Client: This site is crowded with carboxylates, interspersed with tyrosines and lysines, and covering charged groups costs them their water. The target is a bacterial DUF2283 domain-containing protein, and the binder is an antibody Fv.

Target sequence: MKLNYYKDTDSLYIDLSSKPSADTREISEGIALDYDADGNIAGIDIDNASRKIDLREIILSKIPAEFETLTA

Starting Fv: VH: QVQLKESGPGLVAPSQSLSITCTVSGFSLTIKRINWVRQPPGKGLEWLGMITSLGRTAYNSALKSRLSISKDNSKSQVFLKMNSLHTDDTARYYCARVEGIFADYWGQGTTLTVSS VL: DIQMTQSPASLSASVGETVTITCRASGNIDDDLAWYQQKQGKSPQLLVYYASNLADGVPSRFSGSGSGTQYSLKINSLQPEDFGSYYCQHVYDAHQTFGGGTKLEIK

In silico complex, binder last:
Amino acid sequence: MKLNYYKDTDSLYIDLSSKPSADTREISEGIALDYDADGNIAGIDIDNASRKIDLREIILSKIPAEFETLTA
Amino acid sequence: QVQLKESGPGLVAPSQSLSITCTVSGFSLTIKRINWVRQPPGKGLEWLGMITSLGRTAYNSALKSRLSISKDNSKSQVFLKMNSLHTDDTARYYCARVEGIFADYWGQGTTLTVSS
Amino acid sequence: DIQMTQSPASLSASVGETVTITCRASGNIDDDLAWYQQKQGKSPQLLVYYASNLADGVPSRFSGSGSGTQYSLKINSLQPEDFGSYYCQHVYDAHQTFGGGTKLEIK
Repeated sequence: MKLNYYKDTDSLYIDLSSKPSADTREISEGIALDYDADGNIAGIDIDNASRKIDLREIILSKIPAEFETLTA
Repeated sequence: QVQLKESGPGLVAPSQSLSITCTVSGFSLTIKRINWVRQPPGKGLEWLGMITSLGRTAYNSALKSRLSISKDNSKSQVFLKMNSLHTDDTARYYCARVEGIFADYWGQGTTLTVSS
Repeated sequence: DIQMTQSPASLSASVGETVTITCRASGNIDDDLAWYQQKQGKSPQLLVYYASNLADGVPSRFSGSGSGTQYSLKINSLQPEDFGSYYCQHVYDAHQTFGGGTKLEIK
């Protein structure tokens, strides 16, 4: 899972899969889901993201993944 | 089927303004971002700017004072405007769709010549 | 803005050879890198995204690699249709600059 936040446009892309997107559905204004060919979620595209979610704190609890942290 | 097509004036005099229209089909501008890129004759690609699904923009820092990107979702059109044209603005101008964070489909481009 | 330094600027190679094109970013771009192919007179086409993933329909003789600030595009067993120009682009932030390009000529 990779989060790409573009400060200049306040846009967030959450990449959930290495598979390419095959279909995209708008869930609400400025929020779209990308699906792969198997119908699994490949990504989440959030425009005006700072007005929709709190990006100042991310808490990961009981995630069964190896973590790599990159700081600004 | 995803398509992008640029259209513009072809030839413009220096100091005038440019307007290029990118017409898209096969997807909605409400869910995809659009990049603008130009290529001077015999030279490389230069990123100009982008517009998001909700209309936010970012521009090439060197060109920002002369550029404006806007769109009309109902017409499936994105507009590139550039003021105070120079002969150095002679280039082929492309629009491209962003899928995720990468540009996957490009228009064929339209040539602008800035000459007196 | 992050600058992309691409090398070589031009390259001449024979069919069947293996070639490598490199891009260096002026700061970490965390694999947010694309490679494009542009045949003469045509629009750019996406070859590689996220530094190493091949776009749909791209032959397996193309491969991308690298991390951090150093990235490479490799073309194994060069074919006549591979001539043209190649560009890297970072998409790490909203200012998505390109490398200067590599012109590949096949002899």

Consultant: The structures are computer models, and every effect on binding is predicted from them rather than measured. Numbering runs sequentially along each chain, not by an antibody scheme. Binder residues are marked heavy or light; all others belong to the target.

Client: Light Val91 hydrogen-bonds to target Tyr6 through its backbone, and light Ala94 rests against that tyrosine. What does light p.Val91Pro/p.Ala94Thr do?

Consultant: It is predicted to be damaging, so the starting design remains the running best. No reliable binding arrangement emerges. Proline may distort the loop, but neither mutation can be blamed individually.

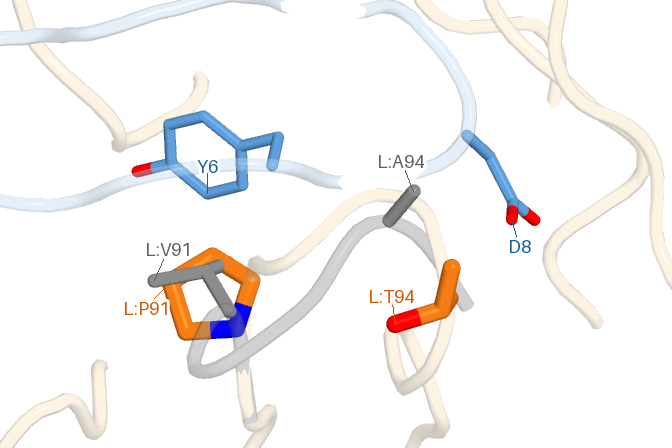
Light p.Val91Pro/p.Ala94Thr near target Tyr6 and Asp8, with old side chains gray, new ones orange and target residues blue. Only one of the repeated predictions is pictured each time, with dashes for its possible hydrogen bonds; a bond that most other predictions lack is treated as absent in the text.

Client: Light Asp32 makes a salt bridge with target Lys2 and a hydrogen bond with Asn4. How about light p.Asp32Glu?

Consultant: That is predicted to be severely damaging and is dropped. The modelled placement is too uncertain to show why, though the extra methylene may misplace the carboxylate in this background.

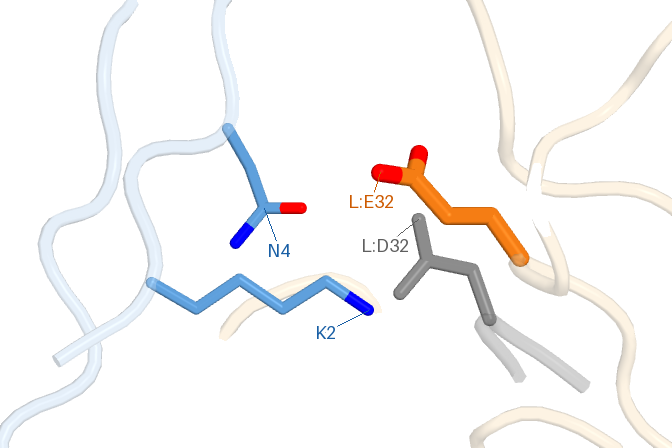
Light p.Asp32Glu beside target Lys2 and Asn4.

Client: Heavy Ser53 hydrogen-bonds to target Asp47 through both backbone and hydroxyl. What happens with heavy p.Ser53Leu?

Consultant: It is predicted to be strongly advantageous and becomes the running best. Leucine keeps the backbone bond and lies against Gly30, Asp45 and Asp47. Even acidic residues offer carbon surface, and covering it probably outweighs the lost hydroxyl bond.

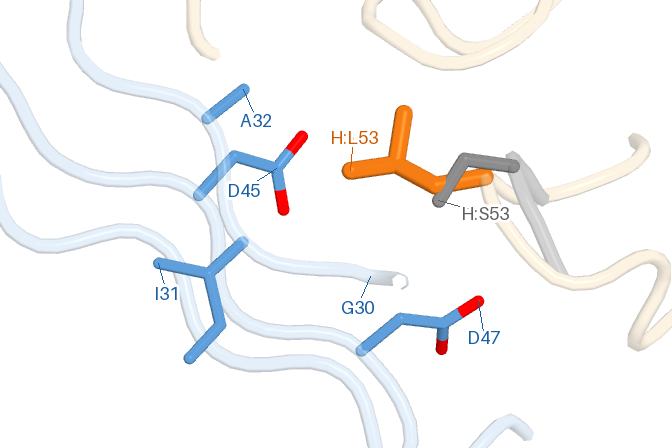
Heavy p.Ser53Leu near target Gly30, Asp45 and Asp47.

Client: Heavy Ile31 contacts target Thr24, Glu26 and Ala32, while heavy Gly100 only grazes Tyr13 and Asp34. And heavy p.Ile31Val/p.Gly100Lys?

Consultant: The variant is predicted to be tolerated, without a gain, so it is not kept. Valine preserves the contacts. Lysine reaches Tyr13 and Ala42, pairs with Asp15 and bonds to the backbone of Ser17 and Lys19. The cost of desolvating and ordering it may cancel those additions.

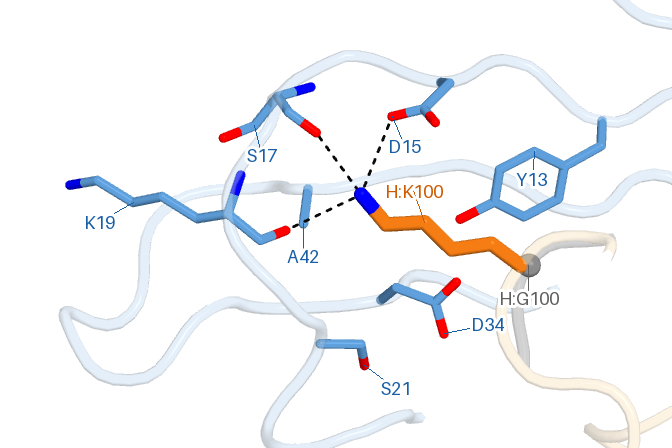
Heavy p.Gly100Lys among target Tyr13, Asp15, Ser17, Lys19 and Ala42.

Client: Heavy Arg33 forms a salt bridge with target Asp45, and heavy Leu53 covers Gly30, Asp45 and Asp47. What about heavy p.Arg33Leu/p.Leu53Lys?

Consultant: This pair is predicted to be severely damaging and is discarded. There is no dependable model of the complex. Removing both a charge pair and a nonpolar contact is a plausible cause, but their shares are unknown.

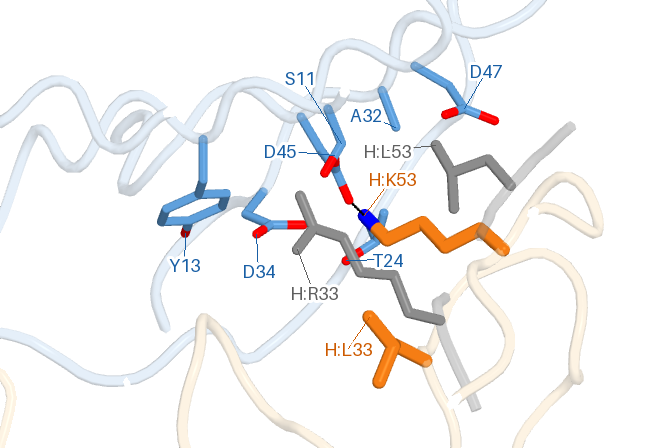
Heavy p.Arg33Leu/p.Leu53Lys near target Tyr13, Asp34, Asp45 and Asp47.

Client: Heavy Lys32 bonds to target Thr24 and pairs with Asp34. Heavy Arg56 touches Thr9 and bonds to Asn48, close to the like-charged Arg51. How does heavy p.Lys32Tyr/p.Arg56Ile fare?

Consultant: It is predicted to be highly damaging, and the running best stands. Tyrosine retains the Thr24 contacts and isoleucine still touches Thr9, but the Asp34 salt bridge and Asn48 bond disappear. Those losses seem to outweigh any relief from repulsion.

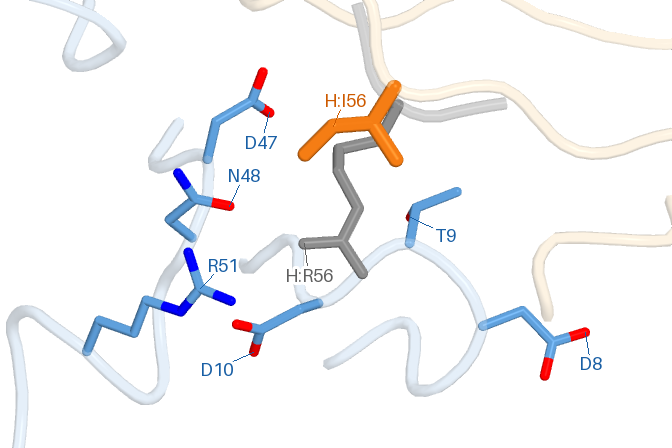
Heavy p.Arg56Ile near target Thr9, Asn48 and Arg51.

Client: Heavy Ile31 sits against target Thr24, Glu26 and Ala32, and light Tyr92 just brushes Tyr6. What of heavy p.Ile31Tyr/light p.Tyr92Asn?

Consultant: Together they are predicted to be tolerated, with too little change to be retained. The new tyrosine meets Thr24 and Glu26 but not Ala32, and asparagine stays marginal to Tyr6. Neither position appears to demand an exact shape.

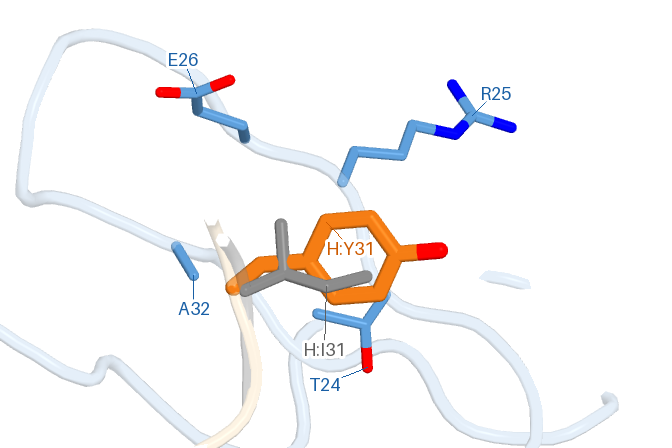
Heavy p.Ile31Tyr beside target Thr24, Glu26 and Ala32.

Client: Heavy Leu54 lies against target Glu29, Gly30, Asp47 and Asn48, with a backbone bond to Asp47. Light Asn53 has no consistent partner. What comes of heavy p.Leu54Glu/light p.Asn53Arg?

Consultant: The variant is predicted to be advantageous, and both mutations enter the running best. Glutamate keeps the backbone bond, hydrogen-bonds to Asn48 and pairs with Lys52, despite nearby Glu29 and Asp47. Arginine pairs with Asp15, bonds to the Ser17 backbone and touches Ser18, while light Tyr50 loses its bond to Asp15. Either new salt bridge, or both, could explain the gain.

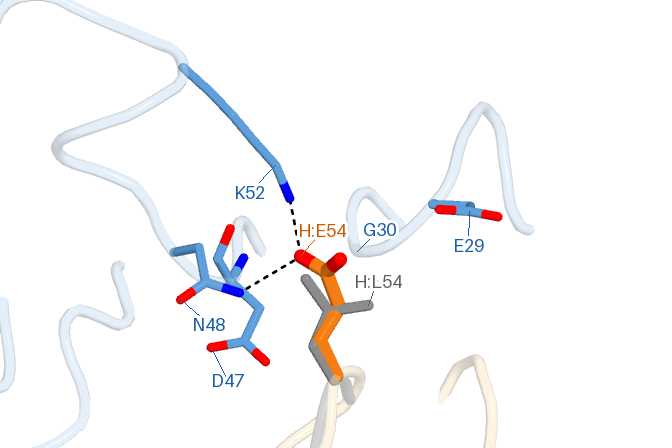
Heavy p.Leu54Glu among target Glu29, Asp47, Asn48 and Lys52.

Client: Heavy Ile31 still meets target Thr24, Glu26 and Ala32, and light Asp93 scarcely reaches Tyr6. How about heavy p.Ile31Thr/light p.Asp93Thr?

Consultant: That is predicted to be tolerated, leaving the running best unchanged. Each threonine mirrors its predecessor's contacts. Light His95 loses a hydrogen bond to Asp8, apparently at little cost.

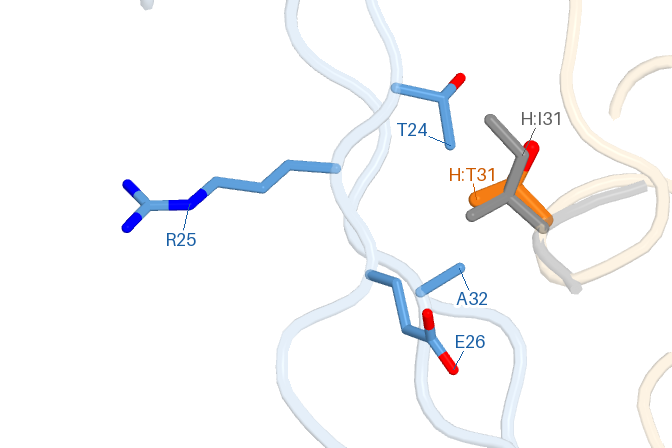
Heavy p.Ile31Thr near target Thr24, Glu26 and Ala32.

Client: And heavy p.Ile31Thr alone, against that same patch?

Consultant: It is predicted to be tolerated, essentially neutral, and is not adopted. Threonine also contacts Thr24, Glu26 and Ala32, suggesting that a small branched side chain suffices.

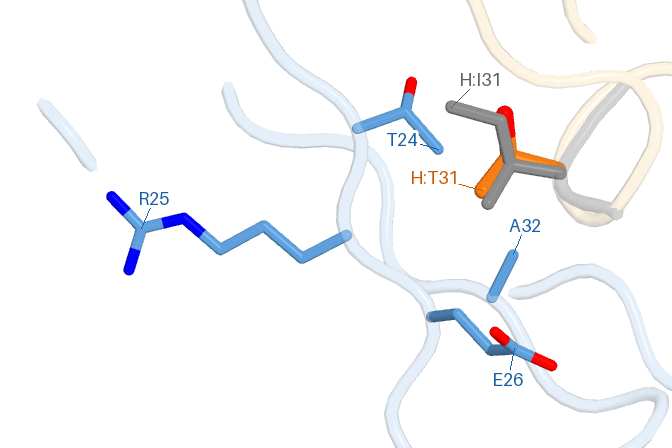
Heavy p.Ile31Thr with target Thr24, Arg25, Glu26 and Ala32.

Client: Heavy Leu53 covers target Gly30, Asp45 and Asp47, and heavy Ile101 leans on Tyr6 and Tyr13. What does heavy p.Leu53Trp/p.Ile101Leu do?

Consultant: It is predicted to be severely damaging and is set aside. Both new residues keep those partners, and leucine adds Asn4, so the local contacts don't explain it. Nearby, however, heavy Thr30 loses its bond to Glu26, heavy Ile31 leaves Ala32 and heavy Glu54 stops resting on Glu29. Tryptophan's bulk may displace these loops, though the other mutation could contribute.

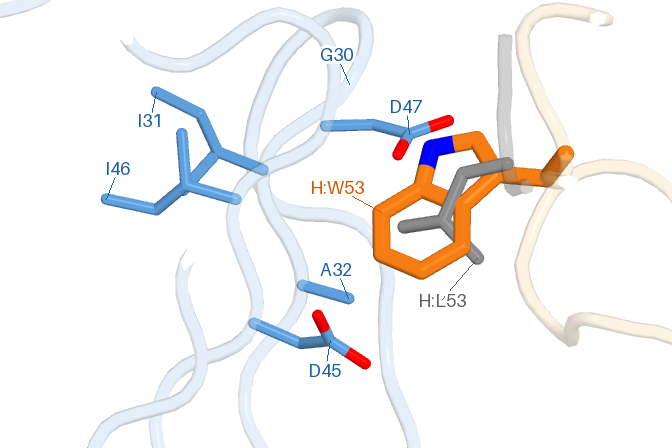
Heavy p.Leu53Trp near target Gly30, Asp45 and Asp47.

Client: Heavy Glu99 hydrogen-bonds to target Ser21 and lies near Asp34, while heavy Ile31 has its usual partners. What about heavy p.Ile31Thr/p.Glu99Gln?

Consultant: This variant is predicted to be advantageous and becomes the running best. Threonine keeps the existing contacts, while glutamine touches Ser21 and hydrogen-bonds to Asp34. Since the threonine alone is neutral, glutamine probably supplies the gain by replacing a repelled carboxylate with a similarly sized hydrogen-bond donor.

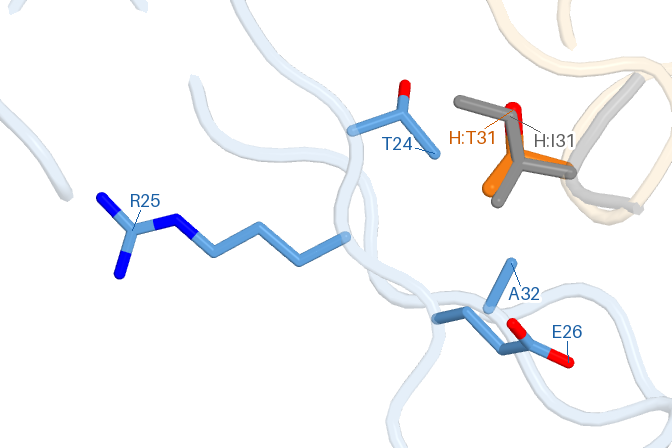
Heavy p.Ile31Thr beside target Thr24, Glu26 and Ala32.

Client: Light His95 now has no persistent contact with the target. What happens with light p.His95Thr?

Consultant: It is predicted to be tolerated but makes no real difference, so histidine stays. Threonine finds no lasting partner either, which likely explains the result.

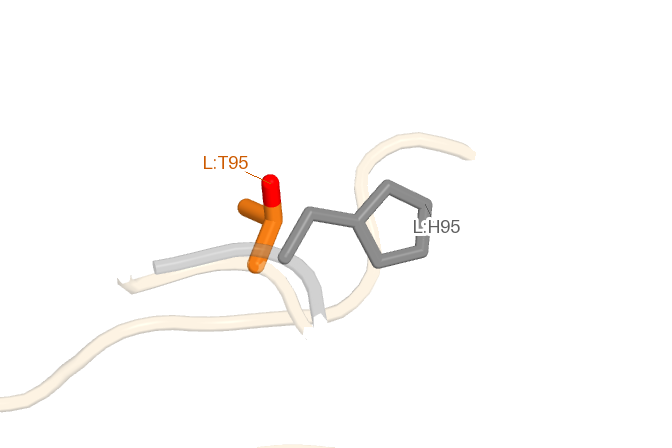
Light p.His95Thr, with no target residue near enough to show.

Client: Heavy Leu53 rests on target Gly30, Asp45 and Asp47, and heavy Gly100 skims Tyr13 and Asp34. How does heavy p.Leu53Ser/p.Gly100Leu fare?

Consultant: The pair is predicted to be highly damaging and is not kept. Serine regains its hydroxyl bond to Asp47 but gives up the packing. The new leucine contacts Tyr13 and Asp15, and heavy Arg33 loses its Asp45 salt bridge. Reversing the earlier gain probably hurts, although crowding at heavy position 100 may also matter.

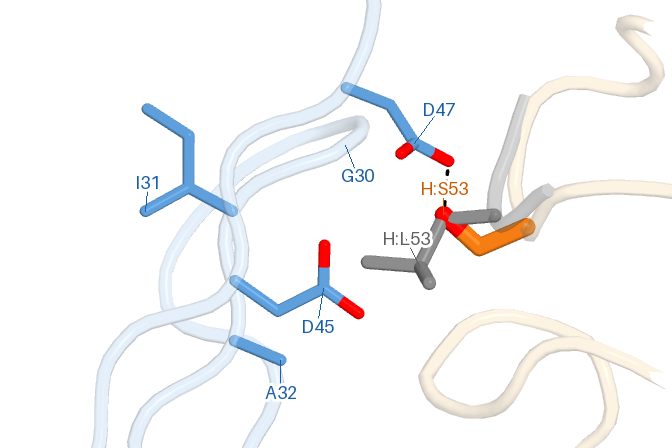
Heavy p.Leu53Ser near target Gly30, Asp45 and Asp47.

Client: Light Asp32 still pairs with target Lys2 and bonds to Asn4. What does light p.Asp32Glu do in the current background?

Consultant: Here it is predicted to be tolerated, with no net benefit, so aspartate stays. Glutamate bonds to and rests on Asn4, but both it and light Asp30 lack the former Lys2 salt bridges. New contacts, including a light Tyr92 backbone bond to Asn4, may compensate. The contrast with its earlier result suggests that the improved interface can absorb a local disturbance.

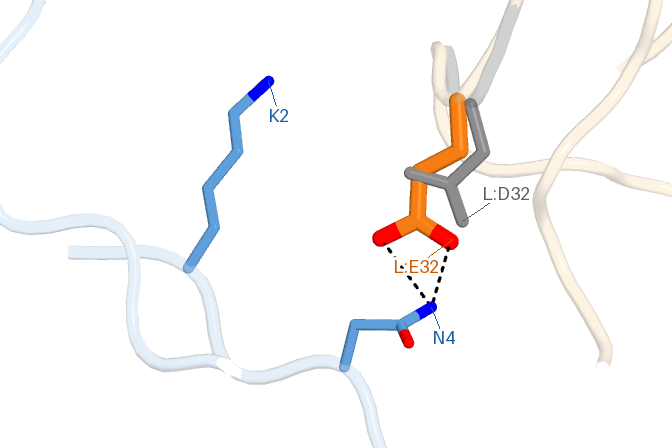
Light p.Asp32Glu near target Lys2 and Asn4.

Client: Which design comes out best overall?

Consultant: The one carrying heavy p.Ile31Thr/p.Ser53Leu/p.Leu54Glu/p.Glu99Gln and light p.Asn53Arg. It is predicted to be far better than the start, with a confidently modelled interface.

Final Fv: VH: QVQLKESGPGLVAPSQSLSITCTVSGFSLTTKRINWVRQPPGKGLEWLGMITLEGRTAYNSALKSRLSISKDNSKSQVFLKMNSLHTDDTARYYCARVQGIFADYWGQGTTLTVSS VL: DIQMTQSPASLSASVGETVTITCRASGNIDDDLAWYQQKQGKSPQLLVYYASRLADGVPSRFSGSGSGTQYSLKINSLQPEDFGSYYCQHVYDAHQTFGGGTKLEIK

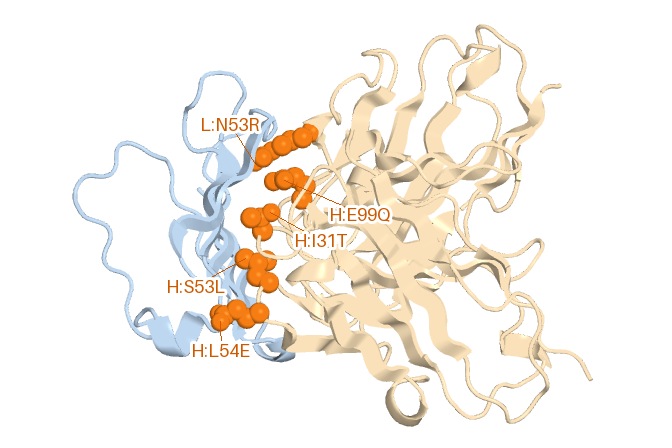
The whole final complex, with the target pale blue, the binder pale orange and side chains that differ from the start as orange spheres.

Client: So what does this target want from a binder?

Consultant: The predictions most clearly favor a medium-sized nonpolar side chain, leucine, at heavy position 53, over target Gly30, Asp45 and Asp47. They also favor a neutral amide at heavy position 99, facing Asp34.

Around these, they favor locally matched charges: heavy Lys32 with Asp34, heavy Arg33 with Asp45, heavy Glu54 with Lys52 and light Arg53 with Asp15, although that evidence comes from paired mutations. In the model, light Asp30 and light Asp32 hold Lys2, heavy Arg56 bonds to Asn48, and heavy Ile101 covers Tyr6 and Tyr13. Heavy position 31 accepts varied side chains.

The predictions argue against an acid beside Asp34 and against variants that strip the heavy chain's basic contacts. Variants with serine, lysine or tryptophan at heavy position 53, or proline at light position 91, also fare poorly, and lengthening light Asp32 is neutral at best.